Mutating a nanobody against a bacterial DnaJ domain-containing protein

Target, a bacterial DnaJ domain-containing protein (possibly one domain of it): MHTVKLNGKEIKLFRDEVASHQKLAELIRKAERKCLRQLNLEDSATKAEIKARFKDLVKRHHPDLNRGDRRSEDKLREVIQAYNYLKQAGLV

Starting nanobody, numbered sequentially along the chain, like the target: QVQLQESGGGLVQAGGSLRLSCAASGNIRNINMSGWYRQAPGKEREFVASIVELDLTFYADSVKGRFTISRDNAKNTVYLQMNSLKPEDTAVYYCAVLAFLRGSLFPLYLYWGQGTQVTVSS

Backbone model:
Amino acid sequence: MHTVKLNGKEIKLFRDEVASHQKLAELIRKAERKCLRQLNLEDSATKAEIKARFKDLVKRHHPDLNRGDRRSEDKLREVIQAYNYLKQAGLV
Amino acid sequence: QVQLQESGGGLVQAGGSLRLSCAASGNIRNINMSGWYRQAPGKEREFVASIVELDLTFYADSVKGRFTISRDNAKNTVYLQMNSLKPEDTAVYYCAVLAFLRGSLFPLYLYWGQGTQVTVSS
């Protein structure tokens, strides 16, 4: 823990706070890579490629009204979840 | 928790039109897919229409060309414009959505409305 003075006040800076940001950033990058793989994309995929792949996968896995086709429904949910994570991360 | 409220149902003559609305409320971060299903007496619930992100739309063959799904994301509302109605369209219409809750990245949850009656007289 480091202390610096600013405007006559002591402000404490924690080394753990910096390490926490580095750990969070790595977890975010790891989750982004996972989402790209779930869409069968490389880490270098562009925003346009991500949108195009999303549209293709949704069309392939559009929900079957027959309750016996859980694989298609689960895949569609996975695709939507991955796309939305990438959107929240600013990659789409 | 998410709640869906359908409205716009009623009694209409064959050839007429109705517009159904489904307003979603609650702790919603975003709605990713919305759809309409219907169930006539003595029949299984069947798919009618859905809209997914990037304006991808899907329709059952029996309603294609007559029904149009649309949405207003600012109001968390999905619409079904039903034109050229037939007695065979008589059913309880249910709204369904896949949505994320606020403060959660996962999972994506499925919610159903209570249903609205559409009756088409010949």

All structures and changes in binding described here were predicted by computation, and none was confirmed by measurement.

The first variant carried E53Y in the binder's CDR2. The glutamate had rested against the target's F54 and Y83, hydrogen-bonded to N84 and formed a salt bridge with K87. Against the starting design, the variant was predicted to be far worse, and it could not be placed reliably on the target. Tyrosine cannot form that salt bridge, and its ring may have been too large for the site. The starting design remained the running best, the basis for each new variant.

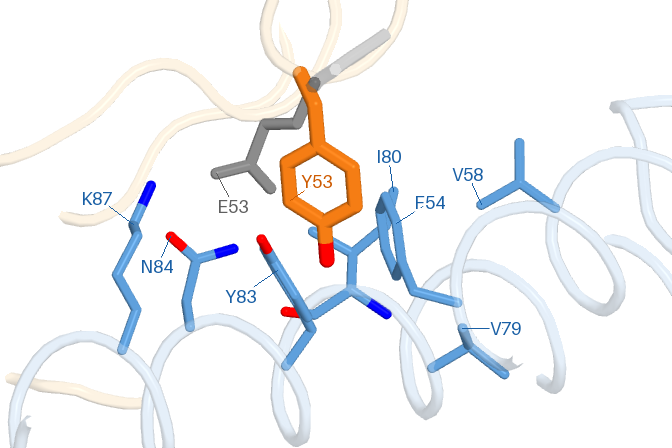
E53Y laid onto the earlier pose near the target's F54, Y83, N84 and K87, with the old side chain gray, the new one orange and target residues blue. Only one of the repeated predictions is pictured each time, with dashes for its possible hydrogen bonds; the text goes by what most predictions agree on, which may be fewer bonds.

The next variant combined L54F and F58L in CDR2 with L108K in CDR3. The binder's L54 had touched the target's K51, F54 and K55; its F58 had covered V58, K59 and H62; and its L108 had met I80 and Q81, with a backbone hydrogen bond to the latter. The set was predicted to weaken affinity. No dependable pose emerged, and the loss could not be assigned to any one mutation.

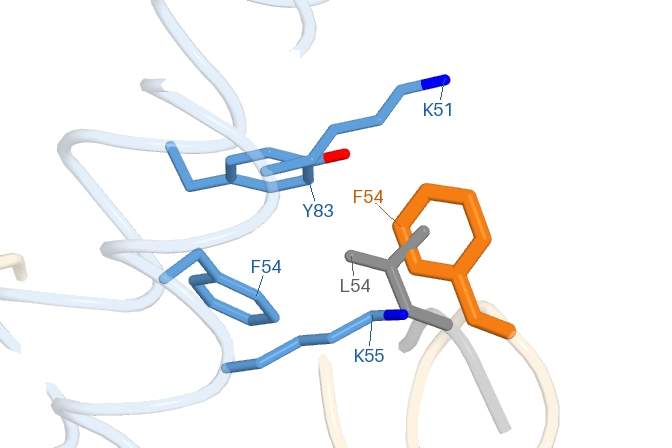
L54F laid onto the earlier pose beside the target's K51, F54, K55 and Y83.

L54I altered only the leucine lying against the target's K51, F54 and K55. The binder's modelled hold became looser, and its placement uncertain. Isoleucine has the same size and oily character as leucine but branches nearer the backbone, which suggested that shape mattered here.

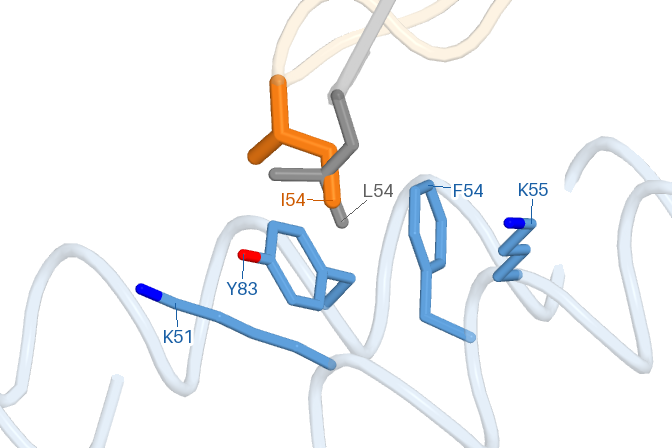
L54I beside the target's K51, F54, K55 and Y83.

N32Y in CDR1 was then joined by E53L and L108I. The asparagine had touched the target's I80 and hydrogen-bonded to N84, the glutamate had bonded to N84 and K87, and the leucine had lain on I80 and Q81. The prediction was far worse than for the running best, with no trustworthy pose. Losing two polar side chains that engaged N84 was a plausible cause, though none of these mutations was tested alone.

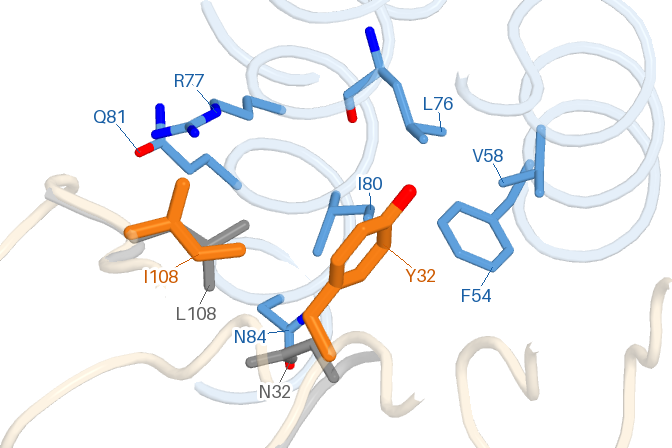
N32Y and L108I laid onto the earlier pose near the target's I80, Q81 and N84.

L54Y put a hydroxyl-bearing ring in place of the leucine that met the target's K51, F54 and K55. It was predicted to lower affinity, and the model did not settle on a binding position. A ring might in principle stack on the target's phenylalanine, but the site seemed to suit leucine's shape better.

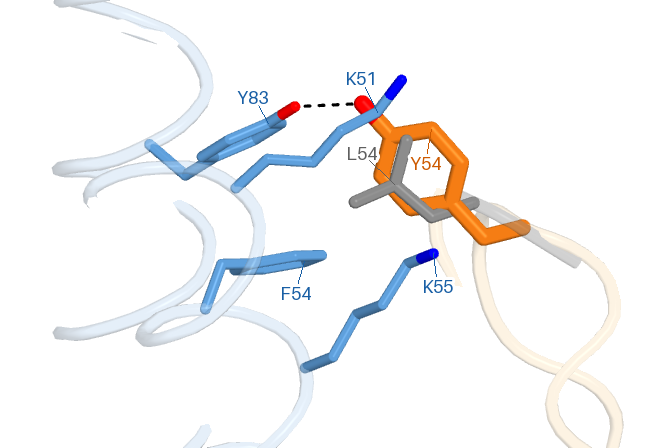
L54Y beside the target's K51, F54, K55 and Y83.

Another variant brought together L56Q in CDR2 with L98M and F106H in CDR3. The binder's L56 had contacted the target's K55 and V58, L98 had only grazed R77 and I80, and F106 had rested on Q81. The computed hold was tighter, and this became the running best with all three mutations.

Q56 kept the contact with the target's K55, M98 reached L65, and H106 had no consistent partner. Elsewhere, the backbone of the binder's L108 gained a hydrogen bond to the target's R77, while the binder's M33 left P63. Glutamine may suit a position beside lysine, and flexible methionine may fit where leucine fell short, but their contributions could not be separated.

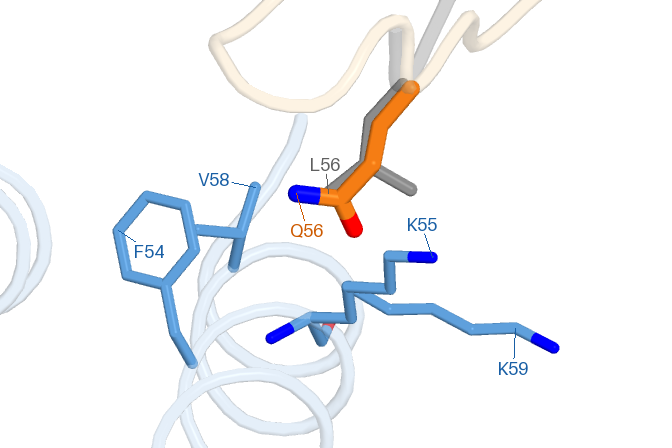
L56Q beside the target's F54, K55, V58 and K59.

R29F in CDR1 came next, with H106F and P107R in CDR3. The binder's R29 had brushed the target's Q88 and P107 had brushed Q81, while H106 made no lasting contact. The predicted result was about equal to the running best, which was kept. F29 only skimmed the target's Q88, as F106 and R107 did Q81, so these positions appeared peripheral. The binder's N32 and E53 both lost their hydrogen bonds to the target's N84, at no evident net cost.

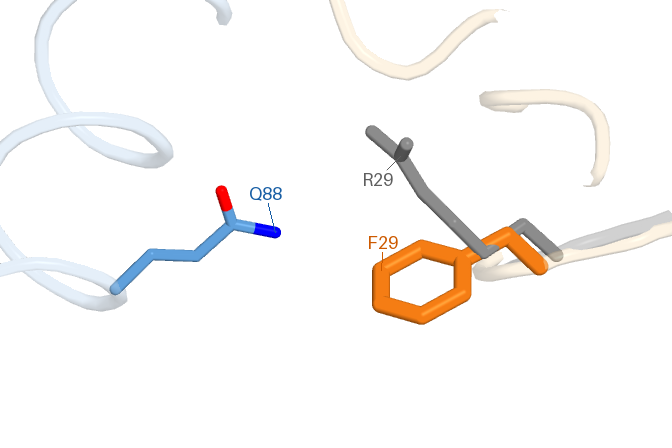
R29F near the target's Q88.

L54G and F58Y were combined with F100D in CDR3. The leucine had lain against the target's K51, F54 and K55, the binder's F58 against V58, K59 and H62, and its F100 against Q81 and N84. The variant was predicted to weaken affinity greatly and yielded no credible complex. Glycine and aspartate each removed a large nonpolar surface, which could explain the loss without implicating the tyrosine.

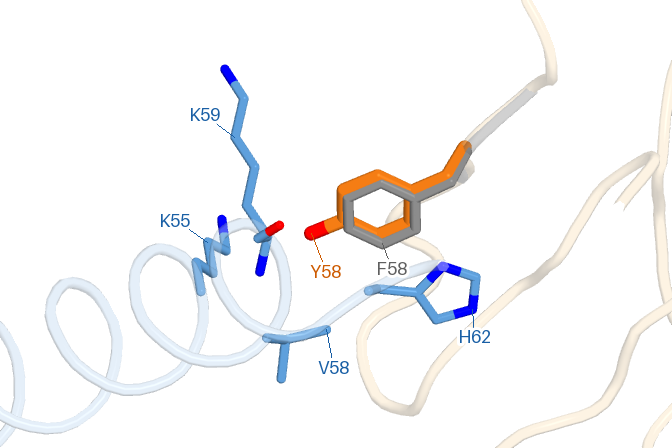
F58Y laid onto the earlier pose beside the target's K55, V58, K59 and H62.

The following variant carried L54A, Q56R and the CDR3 mutation L110F. The binder's L54 and Q56 had shared the target's K55, with L54 also meeting K51 and F54, while L110 had lightly touched E73 and R77. The modelled hold was much looser, and the orientation unresolved. Alanine probably left a gap, and arginine brought positive charge toward a helix already rich in lysine; either might have contributed.

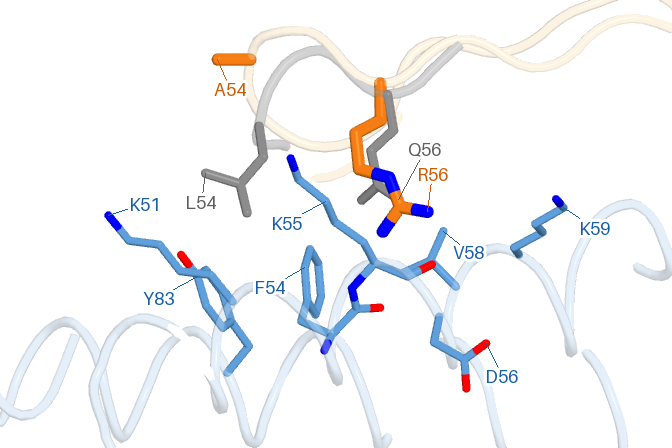
L54A and Q56R laid onto the earlier pose near the target's K51, F54, K55 and K59.

E53D, F58K and F100D together changed the binder's salt-bridge partner for the target's K87, its ring over V58, K59 and H62, and its ring on Q81 and N84. The variant was computed to be far worse than the running best and lacked a reliable pose. Aspartate at 53 preserved the charge with a shorter reach, but any effect of that was obscured by the exchange of two rings for charged groups.

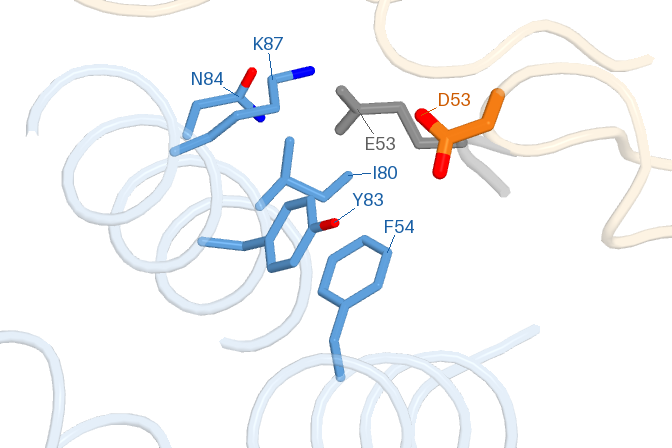
E53D laid onto the earlier pose near the target's F54, Y83, N84 and K87.

F58I, on its own, replaced the binder's ring across the target's V58, K59 and H62. It was predicted to reduce affinity sharply, and no convincing placement was found. Nonpolar character was apparently not enough: a broad, flat ring can span neighbouring side chains that a compact isoleucine may not reach.

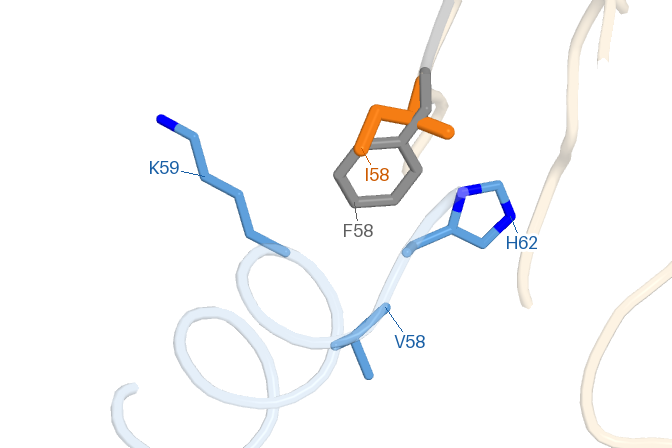
F58I laid onto the earlier pose beside the target's V58, K59 and H62.

Q56Y exchanged the glutamine resting on the target's K55 for an aromatic residue. The expected hold was far looser, with the binding position left in doubt. Both leucine and glutamine had been accommodated here, so the bulk of a rigid ring was a likely difficulty.

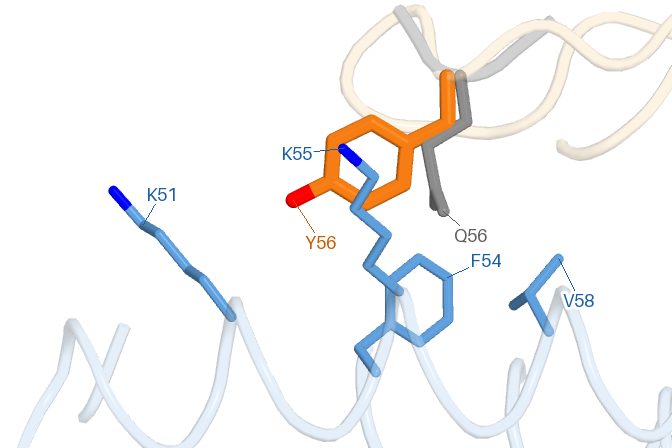
Q56Y near the target's K51, F54, K55 and V58.

N32F replaced the CDR1 asparagine that touched the target's I80 and hydrogen-bonded to N84. It was predicted to be worse than the running best. The new ring did lie against the target's F54, I80 and Y83; the binder's F100 also reached I80, and Q56 bonded to the backbone of K55. However, the binder's E53 lost its hydrogen bond to N84, L54 lost contact with the target's F54, and L108 lost its backbone bond to Q81. The ring seemed to win its contacts by displacing its neighbours.

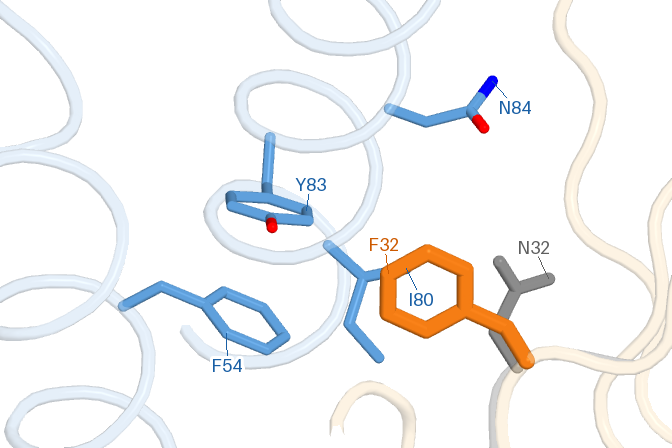
N32F among the target's F54, I80, Y83 and N84.

N32A cut the same asparagine back to a methyl group, removing the amide that bonded to the target's N84. It was predicted to improve affinity and was carried forward into the running best. Alanine made only slight contact with the target's I80 and N84, but the binder's N30 now hydrogen-bonded to N84, R29 settled on Q88, and framework residue Y37 bonded to D64. Together with N32F, this suggested that a small residue here let the surrounding ones seat more favorably.

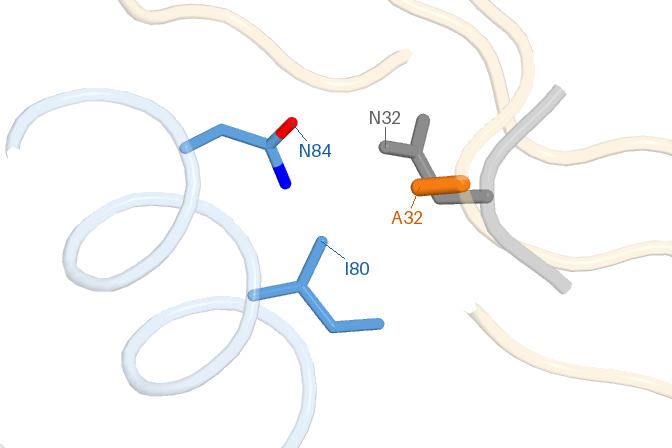
N32A near the target's I80 and N84.

N30R, Q56L and L110D were then made together. The binder's N30 had hydrogen-bonded to the target's N84, Q56 now lay on both K55 and V58, and L110 had just reached R77. The computed hold was looser. R30 kept the bond to N84 but pressed against the like-charged K87, L56 retained the glutamine's contacts, and D110 formed a salt bridge with R77. The binder's R29 and the backbone of L105 gained bonds to the target's N84, while R29 left Q88 and Y37 left D64. Charge repulsion and the lost contacts may have outweighed the new bonds.

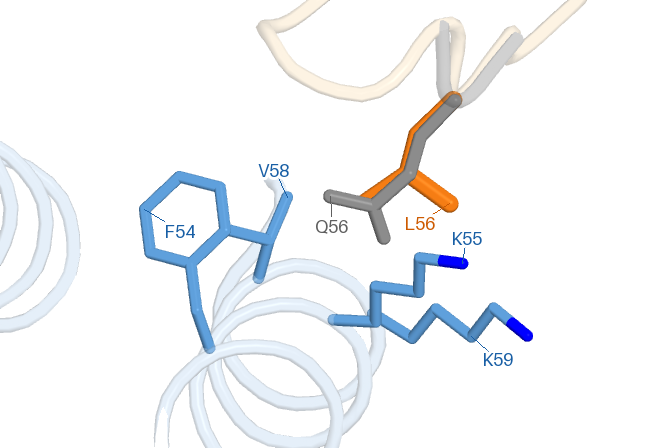
Q56L beside the target's F54, K55, V58 and K59.

F100S removed the CDR3 ring that by then covered the target's I80, Q81 and N84. The variant was predicted to be far worse than the running best. Serine scarcely reached the target's N84 and Q88, and farther off the binder's M33 lost H62 and Y37 lost D64. The ring thus appeared both to cover this helix and to steady the binder as a whole.

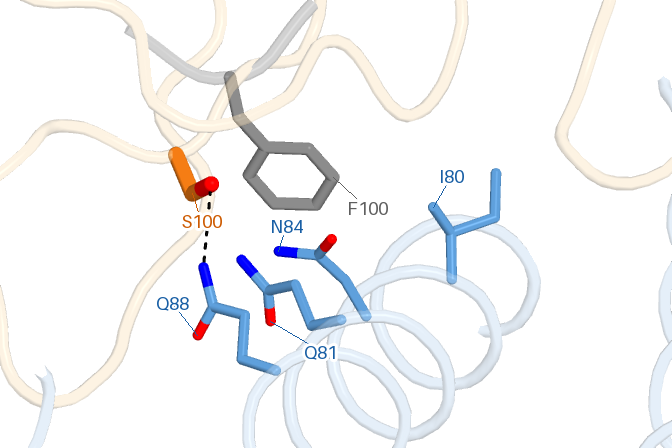
F100S near the target's I80, Q81, N84 and Q88.

L54K was combined with M98F and L105H in CDR3. The binder's L54 now touched the target's Y83 as well as K51, F54 and K55, while M98 lay on R77 and L105 on Q88. A large drop in affinity was predicted, and the complex had no well-defined arrangement. A lysine beside the target's K51 and K55 would be expected to be repelled, although the other mutations may have shared the responsibility.

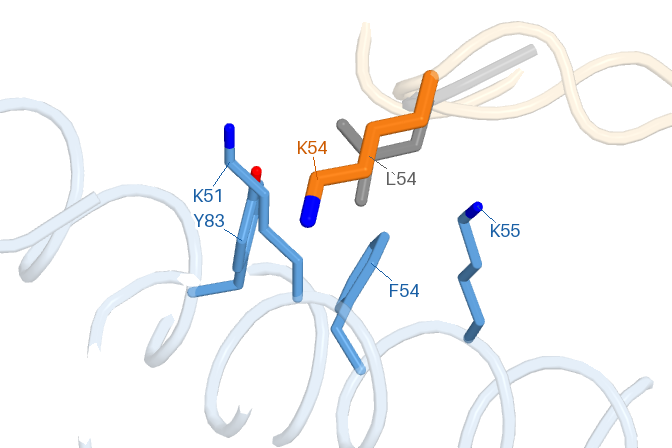
L54K laid onto the earlier pose beside the target's K51, F54, K55 and Y83.

L105V shortened the CDR3 leucine that leaned on the target's Q88. The modelled hold was neither appreciably tighter nor looser, and leucine was retained. Valine made no persistent contact with the target, implying that this contact had contributed little.

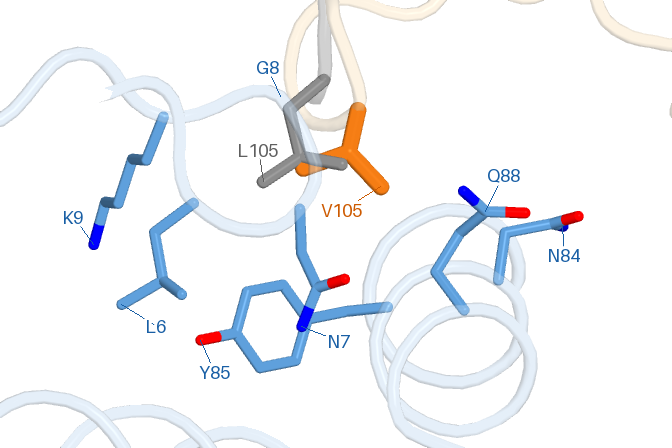
L105V near the target's N84, Y85 and Q88.

S50I in CDR2 was made with L54F and L105I. The serine had hydrogen-bonded to the target's H62, the binder's L54 had fitted against K51, F54, K55 and Y83, and L105 had touched Q88. The variant was computed to be far worse than the running best and could not be positioned with confidence. Since position 105 had tolerated valine, the lost serine hydroxyl and the ring at 54 were the likelier causes.

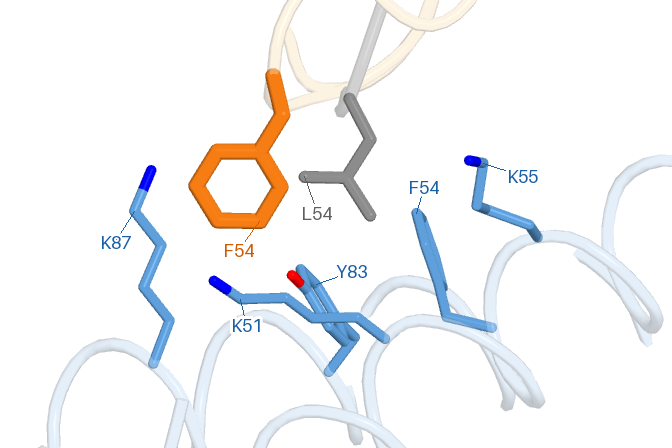
L54F beside the target's K51, F54, K55, Y83 and K87.

The best design overall carried N32A, L56Q, L98M and F106H. It was predicted to be far better than the starting nanobody, with moderate confidence in the modelled interface.

Final nanobody: QVQLQESGGGLVQAGGSLRLSCAASGNIRNIAMSGWYRQAPGKEREFVASIVELDQTFYADSVKGRFTISRDNAKNTVYLQMNSLKPEDTAVYYCAVMAFLRGSLHPLYLYWGQGTQVTVSS

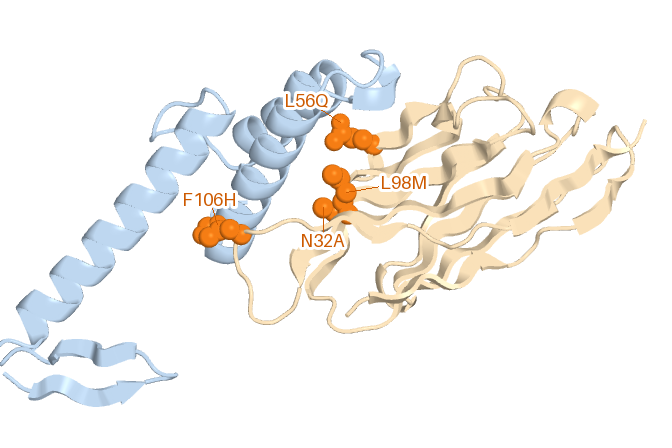
The whole final complex, with the target pale blue, the binder pale orange and the side chains that differ from the start shown as orange spheres.

The predictions favored a binder that fitted the target's helices closely through CDR2 and CDR3. The clearest preferences were for glutamate at binder position 53, paired with the target's K87; leucine at 54, against K51, F54, K55 and Y83; phenylalanine at 58, over V58, K59, H62 and L65; and phenylalanine at 100, over I80, Q81 and N84. At position 32 they favored a small alanine, which seemed to leave room for the binder's N30 to bond to the target's N84.

Glutamine at 56, methionine at 98 and histidine at 106 were favored only as a set. The binder's S50 and Y37 bonded to the target's H62 and D64, and the backbone of L108 to R77 and Q81, though no variant isolated their worth. Binder positions 29, 105, 106 and 107 appeared more forgiving. The predictions disfavored rings at 32, 54 and 56, isoleucine at 54 or 58, and loss of the ring at 100. Less certainly, since such mutations always came with others, they disfavored added positive charge near the target's lysines.